Side-chain chemistry at a nanobody interface with a DUF3224 protein

How does a binder grip a surface built largely of beta strands, where greasy side chains lie beside backbone groups that need hydrogen-bond partners? That is the problem posed by this site on a DUF3224 domain-containing protein. Every structure and outcome here reflects a computer model's picture of the interface, and none comes from an experiment.

Here is the target: MKSLLLFALFSATLFAQAPKGKTMHATGSFEVKLTPQQSTSETTPDPTRGRMSIDKHFHGALEGTSLGEMLSGGNPATGSAGYVAIERVTGTLDGKSGSFLLQHSATMHAGQFSLTITVIPGSGTGELVGLAGSMNIVIEGGKHSYTFEYTLP

Here is the starting nanobody: QVQLQESGGGLVQPGGSLRLSCAASGGTIDGLWLSWVRQAPGEGREWVSSINLLIDVTFYADSVKGRFTIARDNVKNTLYLLMDSLKSDDTAVYYCAKQSRTYSGRTVIHWGQGTQVTVSS

Structure prediction before any mutation:
Amino acid sequence: MKSLLLFALFSATLFAQAPKGKTMHATGSFEVKLTPQQSTSETTPDPTRGRMSIDKHFHGALEGTSLGEMLSGGNPATGSAGYVAIERVTGTLDGKSGSFLLQHSATMHAGQFSLTITVIPGSGTGELVGLAGSMNIVIEGGKHSYTFEYTLP
Amino acid sequence: QVQLQESGGGLVQPGGSLRLSCAASGGTIDGLWLSWVRQAPGEGREWVSSINLLIDVTFYADSVKGRFTIARDNVKNTLYLLMDSLKSDDTAVYYCAKQSRTYSGRTVIHWGQGTQVTVSS
């Protein structure tokens, strides 16, 4: 009886939850350059699809640069469009150094718009290991701004 | 709040040209989507053309492709629709729209008041 009870208590403590991260808020601005790229798989391009490289410079709570790629598509007859992208950000986030990947998904159809930008789980390096979060982009006043909600262990 | 005001509509003969303007005040001509939409009498709104500012790509409805050009001038804070080779089927009230995302992630649409384009012989 003593050994079973002690074993059950040790088992419960061995499965203790990982420390919860505090949600942080980072804001700032960025510049972006999108450069059209050639299709890699087609002899006749599909004009409803596009490929671009991404080059960003972040300022504010996130300081650094990113490189990435975007794939876009649409149906002009219906006013439909979408894109996906992956970019690696390298720099500092609230003074912590490292890199991480952002994944974008966006659609527009029938007047409905959606955009998600999230940290790819497990992509953080250096002081950003364990980074998780999501980013919002605002384009206003001739300016690209971000709000980034994130956690670190 | 941004306010949008269209101008440049009028009466034009078939085959003619017009330039519509959509001037922004109290805000900027940017965001995520900038669009032209039209409405003929007794019909629903029909999408005409858009710029997606995230991917920097323009889109056109098939009915206007090759005849209409959407453009943005940040210095003049104005969105344009250049309309060439106008047809009677292009007769409508033309509206501009700005679709943006707030800092909290909510989508907002601002509409202009419209400008009449009439194509008749």

Numbering runs sequentially along each chain, without an antibody scheme. Each candidate makes its swaps in the template, the best nanobody so far.

We begin with Trp33→Ala in CDR1 and Arg101→Gln in CDR3. The tryptophan rests on the target's Met108 and Phe113, while the arginine contacts Leu115 and Asn136 and hydrogen-bonds to the Leu115 backbone. The pair is predicted to impair binding, and the template stays. No reliable pose emerges, so contacts cannot tell us which swap is responsible.

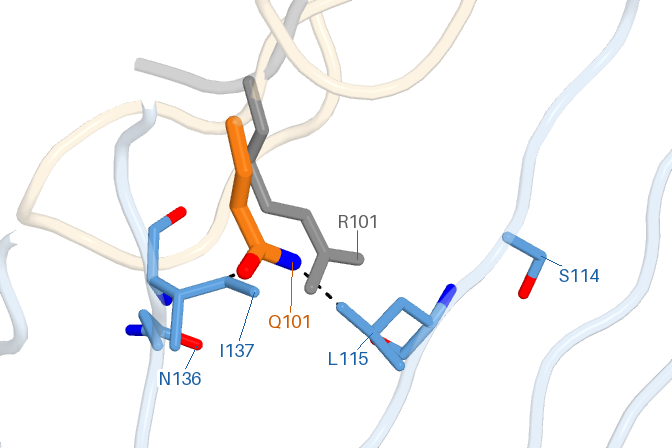
Arg101→Gln is shown with the old side chain in gray, the new one in orange, and target residues Ser114, Leu115, Asn136 and Ile137 in blue. Dashes in these pictures mark polar contacts in a single prediction; a bond that most other predictions lack is treated as absent in the text.

The second candidate combines Trp33→Ala with Thr107→Asn in CDR3. The tryptophan lies against the target's Met108 and Phe113, and the threonine only grazes Phe113. This combination is predicted to improve binding greatly and becomes the template. Ala33 just brushes Met108, while Asn107 hydrogen-bonds to the Phe113 backbone. Less bulk and an added polar link may let the loops settle differently, though neither swap is tested alone. In hindsight, the arginine swap looks the likelier cause of the earlier setback.

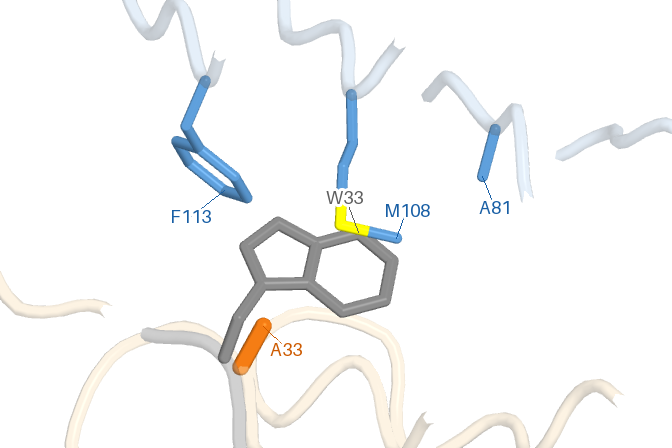
Trp33→Ala is shown beside the target's Ala81, Met108 and Phe113.

Next come Leu32→Trp in CDR1 and Ile109→Phe in CDR3. The leucine leans on the target's Phe113, and the isoleucine hardly reaches its Gly111. Together the swaps are predicted to stabilize the complex, and both are kept. Trp32 spreads across target residues Phe113, Ser114 and Leu115 and hydrogen-bonds to the Ile137 backbone, whereas Phe109 merely skims Gln112. An indole offers both a broad nonpolar face and a hydrogen-bond donor, which plausibly suits these strands, but the gain belongs to the pair.

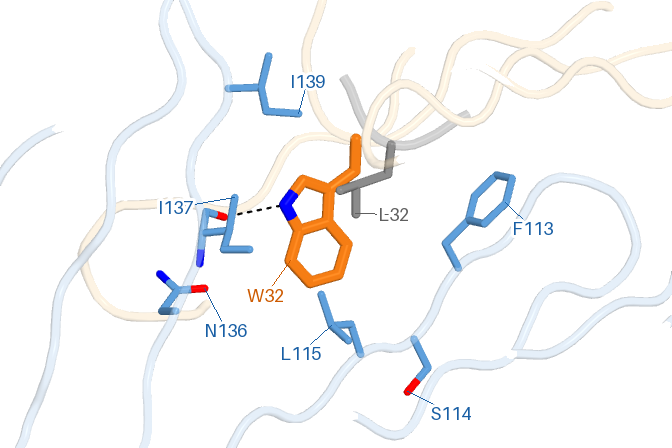
Leu32→Trp is shown among target residues including Phe113, Ser114, Leu115 and Ile137.

Now take Asp30→Tyr in CDR1 with Ile51→Phe in CDR2. The aspartate sits against the target's Ile139 and Glu140 and hydrogen-bonds to the backbone of Gly141 and Gly142. The isoleucine has no lasting target contact. Predicted binding is severely impaired, so neither swap is kept. Tyr30 touches the glycine loop without those bonds, and the binder's Thr28 loses its hold on Gly141. Lost polar anchoring is a likely cause, although Phe51, still away from the target, could disturb the nanobody itself.

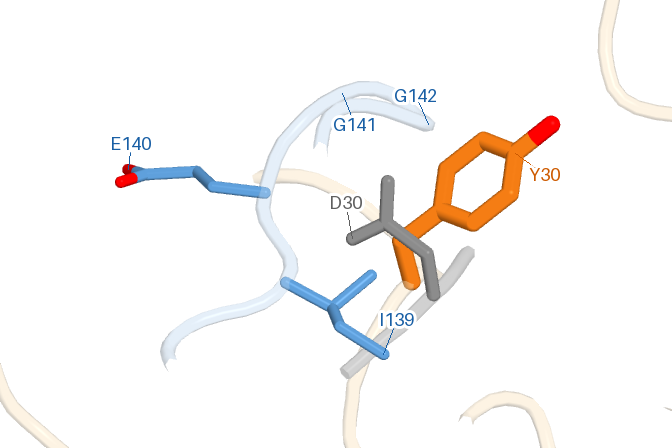
Asp30→Tyr is shown next to the target's Ile139, Glu140, Gly141 and Gly142.

The fifth candidate carries Ser50→Asp in CDR2 and Arg101→Ala. The serine lightly touches the target's Gly111, and in this template the arginine contacts and hydrogen-bonds to Asn136. The swaps are predicted to destabilize the complex sharply and are dropped. There is no trustworthy pose to inspect. Burying a carboxylate or removing the arginine's contacts could each be costly, but that is conjecture.

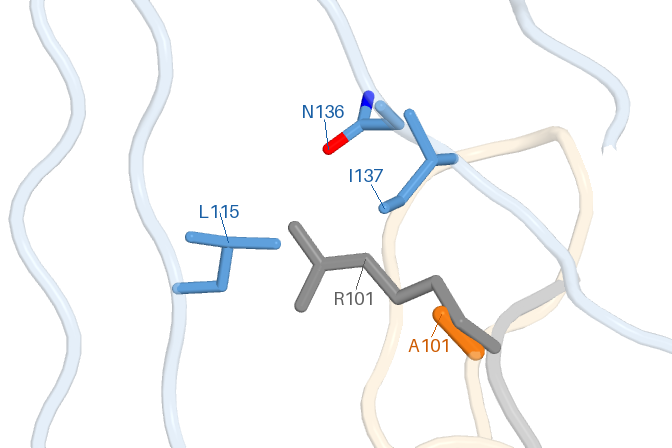
Arg101→Ala is shown with the target's Leu115, Asn136 and Ile137.

Consider Leu54→Trp in CDR2 with Gln99→Met in CDR3. The leucine nestles against the target's Ile137 and Ile139, while the glutamine lies on Phe113 and hydrogen-bonds to its backbone. This pair is predicted to impair binding greatly, leaving the template unchanged. Trp54 contacts Ile137 and hydrogen-bonds to the target's Tyr83. Met99 still touches Phe113 but loses the backbone bond. The missing amide, an oversized ring or both may be to blame.

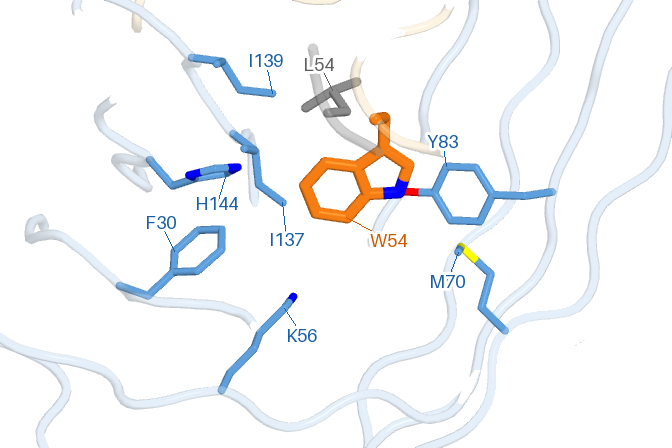
Leu54→Trp is shown amid target residues including Phe30, Tyr83, Ile137 and Ile139.

The seventh candidate makes a single swap, Leu54→Tyr, replacing that same leucine on the target's Ile137 and Ile139. It is predicted to improve binding, and we carry it forward. Tyr54 keeps both isoleucine contacts and adds the target's Phe30, Phe113 and Leu115. Its ring appears to fill this hydrophobic patch more completely than leucine does, reaching residues that the bulkier tryptophan did not engage.

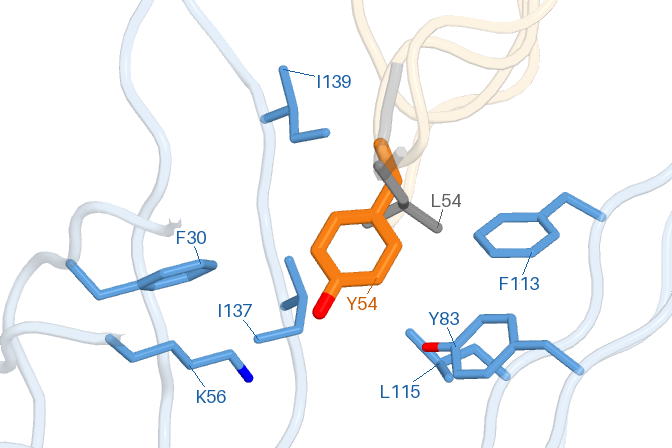
Leu54→Tyr is shown with target residues including Phe30, Phe113, Leu115, Ile137 and Ile139.

We turn to Gly31→Met and Ser35→Arg, both in CDR1. The glycine makes a backbone-to-backbone hydrogen bond with the target's Ile139, and the serine has only a glancing contact with Gly111. The prediction is a strongly destabilized complex, so the template stands. The nanobody cannot be placed with confidence, leaving no contacts to explain the result. Long side chains may simply crowd positions that held small ones.

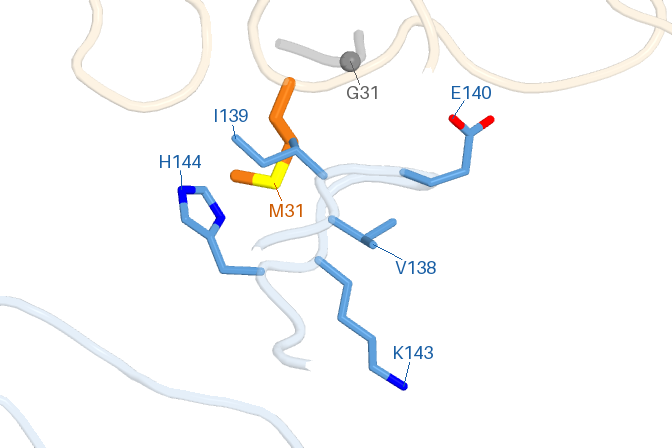
Gly31→Met, laid onto the template's pose, is shown near target residues including Val138, Ile139 and Glu140.

The ninth candidate pairs Ala33→Asn with Phe59→Ile in CDR2. The alanine brushes the target's Met108 and Gly111, and the phenylalanine covers Gly79, Ala81 and Met108. These swaps are predicted to impair binding and are set aside. Asn33 gains a hydrogen bond to the Gly111 backbone, but Ile59 no longer reaches Ala81. A branched side chain may cover this patch less well than a flat ring, though the asparagine could also contribute.

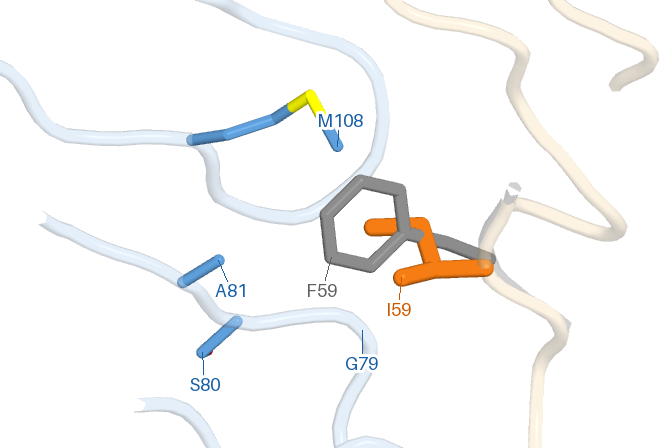
Phe59→Ile is shown against the target's Gly79, Ser80, Ala81 and Met108.

What about Phe59→Tyr alone, adding a hydroxyl to the ring that lies over the target's Gly79, Ala81 and Met108? It is predicted to destabilize the complex, and phenylalanine stays. Tyr59 holds on to Ala81 and Met108 but gives up Gly79. The hydroxyl probably shifts the ring on a patch with little use for a polar group.

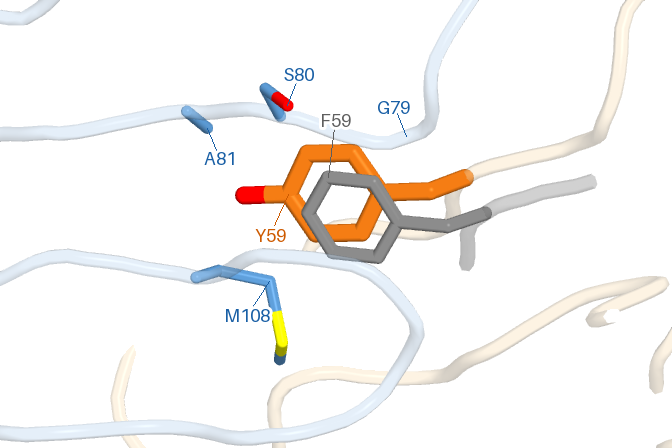
Phe59→Tyr is shown against the target's Gly79, Ser80, Ala81 and Met108.

Another single swap, Gln99→Trp, replaces the glutamine that touches the target's Phe113 and bonds to its backbone. Binding is predicted to be heavily impaired, and the swap is discarded. Trp99 retains the contact without the hydrogen bond, as methionine did, and the backbone bond between the binder's Gly31 and the target's Ile139 also disappears. This suggests that the position needs a slim polar side chain, and that extra bulk disturbs CDR1.

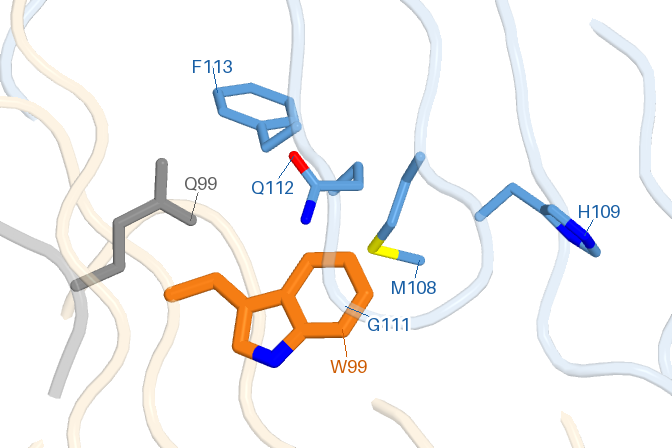
Gln99→Trp is shown near target residues including Met108, Gln112 and Phe113.

The twelfth candidate restores two starting residues through Trp32→Leu and Tyr54→Leu. The tryptophan contacts the target's Phe113 and Leu115 and bonds to the Ile137 backbone, while the tyrosine spans Phe30, Phe113, Leu115, Ile137 and Ile139. The reversal is predicted to destabilize the complex greatly, so both aromatics remain. Leu32 keeps only Phe113, and Leu54 loses Phe30 and Ile139. Because this loss is larger than the earlier gain from tyrosine alone, the tryptophan probably matters in its own right.

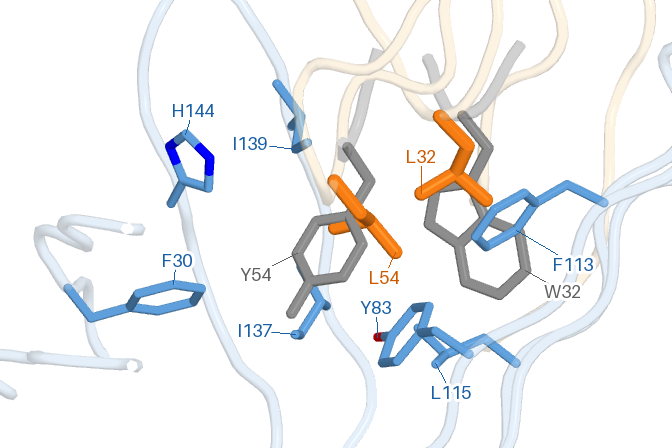
Tyr54→Leu and Trp32→Leu are shown with target residues including Phe30, Phe113, Leu115, Ile137 and Ile139.

Then we have Leu53→Val in CDR2 with Phe109→Asn. The leucine skims the target's Ile139 and His144, and the phenylalanine rests on Gln112. Predicted binding is essentially unchanged, and the template is retained. Val53 still grazes Ile139, while Asn109 hydrogen-bonds to Gln112. These positions seem peripheral, with a polar contact perhaps standing in for a nonpolar one.

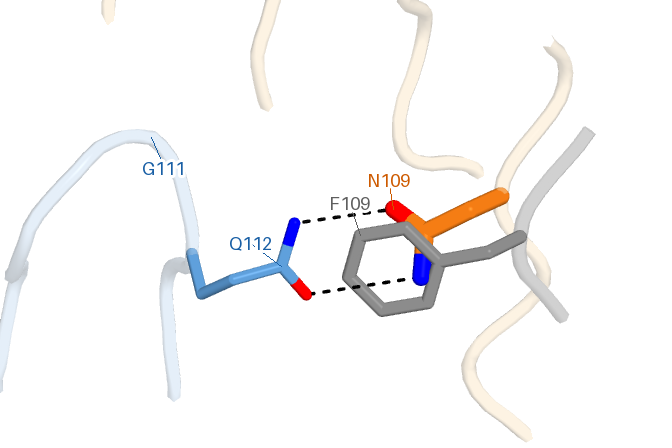
Phe109→Asn is shown beside the target's Gly111 and Gln112.

The next candidate joins Phe59→Glu to Phe109→Tyr. The first ring covers the target's Gly79, Ala81 and Met108, and the second meets Gln112. The pair is predicted to impair binding severely and is not adopted. Glu59 keeps only Gly79, while Tyr109 hydrogen-bonds to the target's Gly111 backbone. Given the apparent tolerance at binder position 109, the likelier cause is trading a ring for a charge on a nonpolar patch.

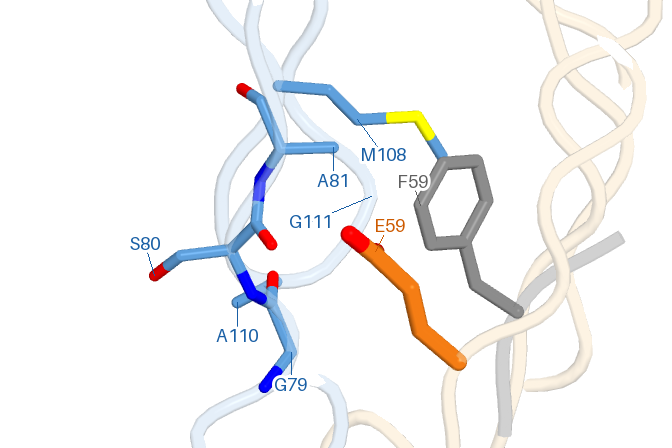
Phe59→Glu is shown with target residues including Gly79, Ala81 and Met108.

Now consider Trp32→Val with Asn52→Arg in CDR2. The tryptophan engages the target's Phe113, Leu115 and Ile137 backbone, and the asparagine sits against Met108 and Phe113. A large destabilization is predicted, and the template holds. Arg52 keeps the asparagine's partners, but Val32 reaches only Phe113, and the binder's Tyr54 slips off Ile139. As with leucine, the missing indole is a plausible cause, although the new charge may add to the cost.

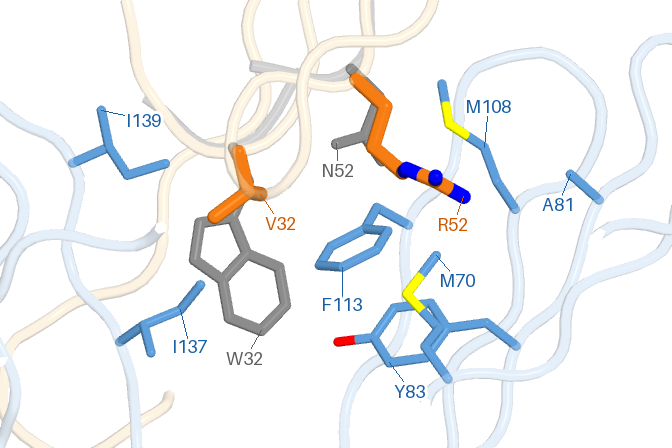
Trp32→Val and Asn52→Arg are shown among target residues including Met108, Phe113, Ile137 and Ile139.

The best design overall is therefore the seventh candidate, carrying Leu32→Trp, Trp33→Ala, Leu54→Tyr, Thr107→Asn and Ile109→Phe. Its interface is modelled with confidence, and it is predicted to bind far better than the start.

Here is its sequence: QVQLQESGGGLVQPGGSLRLSCAASGGTIDGWALSWVRQAPGEGREWVSSINLYIDVTFYADSVKGRFTIARDNVKNTLYLLMDSLKSDDTAVYYCAKQSRTYSGRNVFHWGQGTQVTVSS

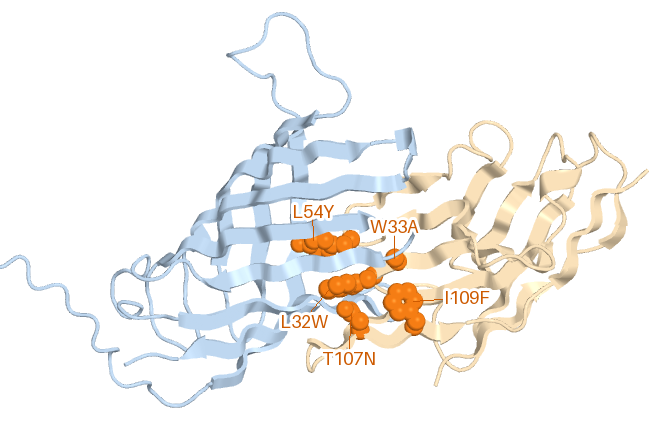
The whole final complex is shown with the target in pale blue, the binder in pale orange, and side chains that differ from the start as orange spheres.

So what does this target want? The predictions favor particular aromatics at three binder positions. Tryptophan at 32 covers the target's Phe113 and Leu115 while bonding to the Ile137 backbone. Tyrosine at 54 fills the hydrophobic patch that includes Phe30 and Ile139, and phenylalanine at 59 lies over Gly79, Ala81 and Met108.

Around those rings, the predictions favor keeping the binder's hydrogen bonds: Thr28 and Asp30 to the target's glycine loop, Gly31 to Ile139, Gln99 to Phe113, Arg101 and Thr102 to Asn136, and Tyr103 to Thr147. The binder's Ala33 and Asn107 are favored as a pair, although neither is a prominent contact in the final model, and its positions 53 and 109 appear to allow some variety.

The predictions argue against shrinking the binder's aromatics at 32 and 54, adding polarity at 59, or trading a backbone hydrogen bond for bulk at 30 or 99. More tentatively, they warn against replacing its Arg101 or putting large or charged side chains at its small positions 31, 35 and 50.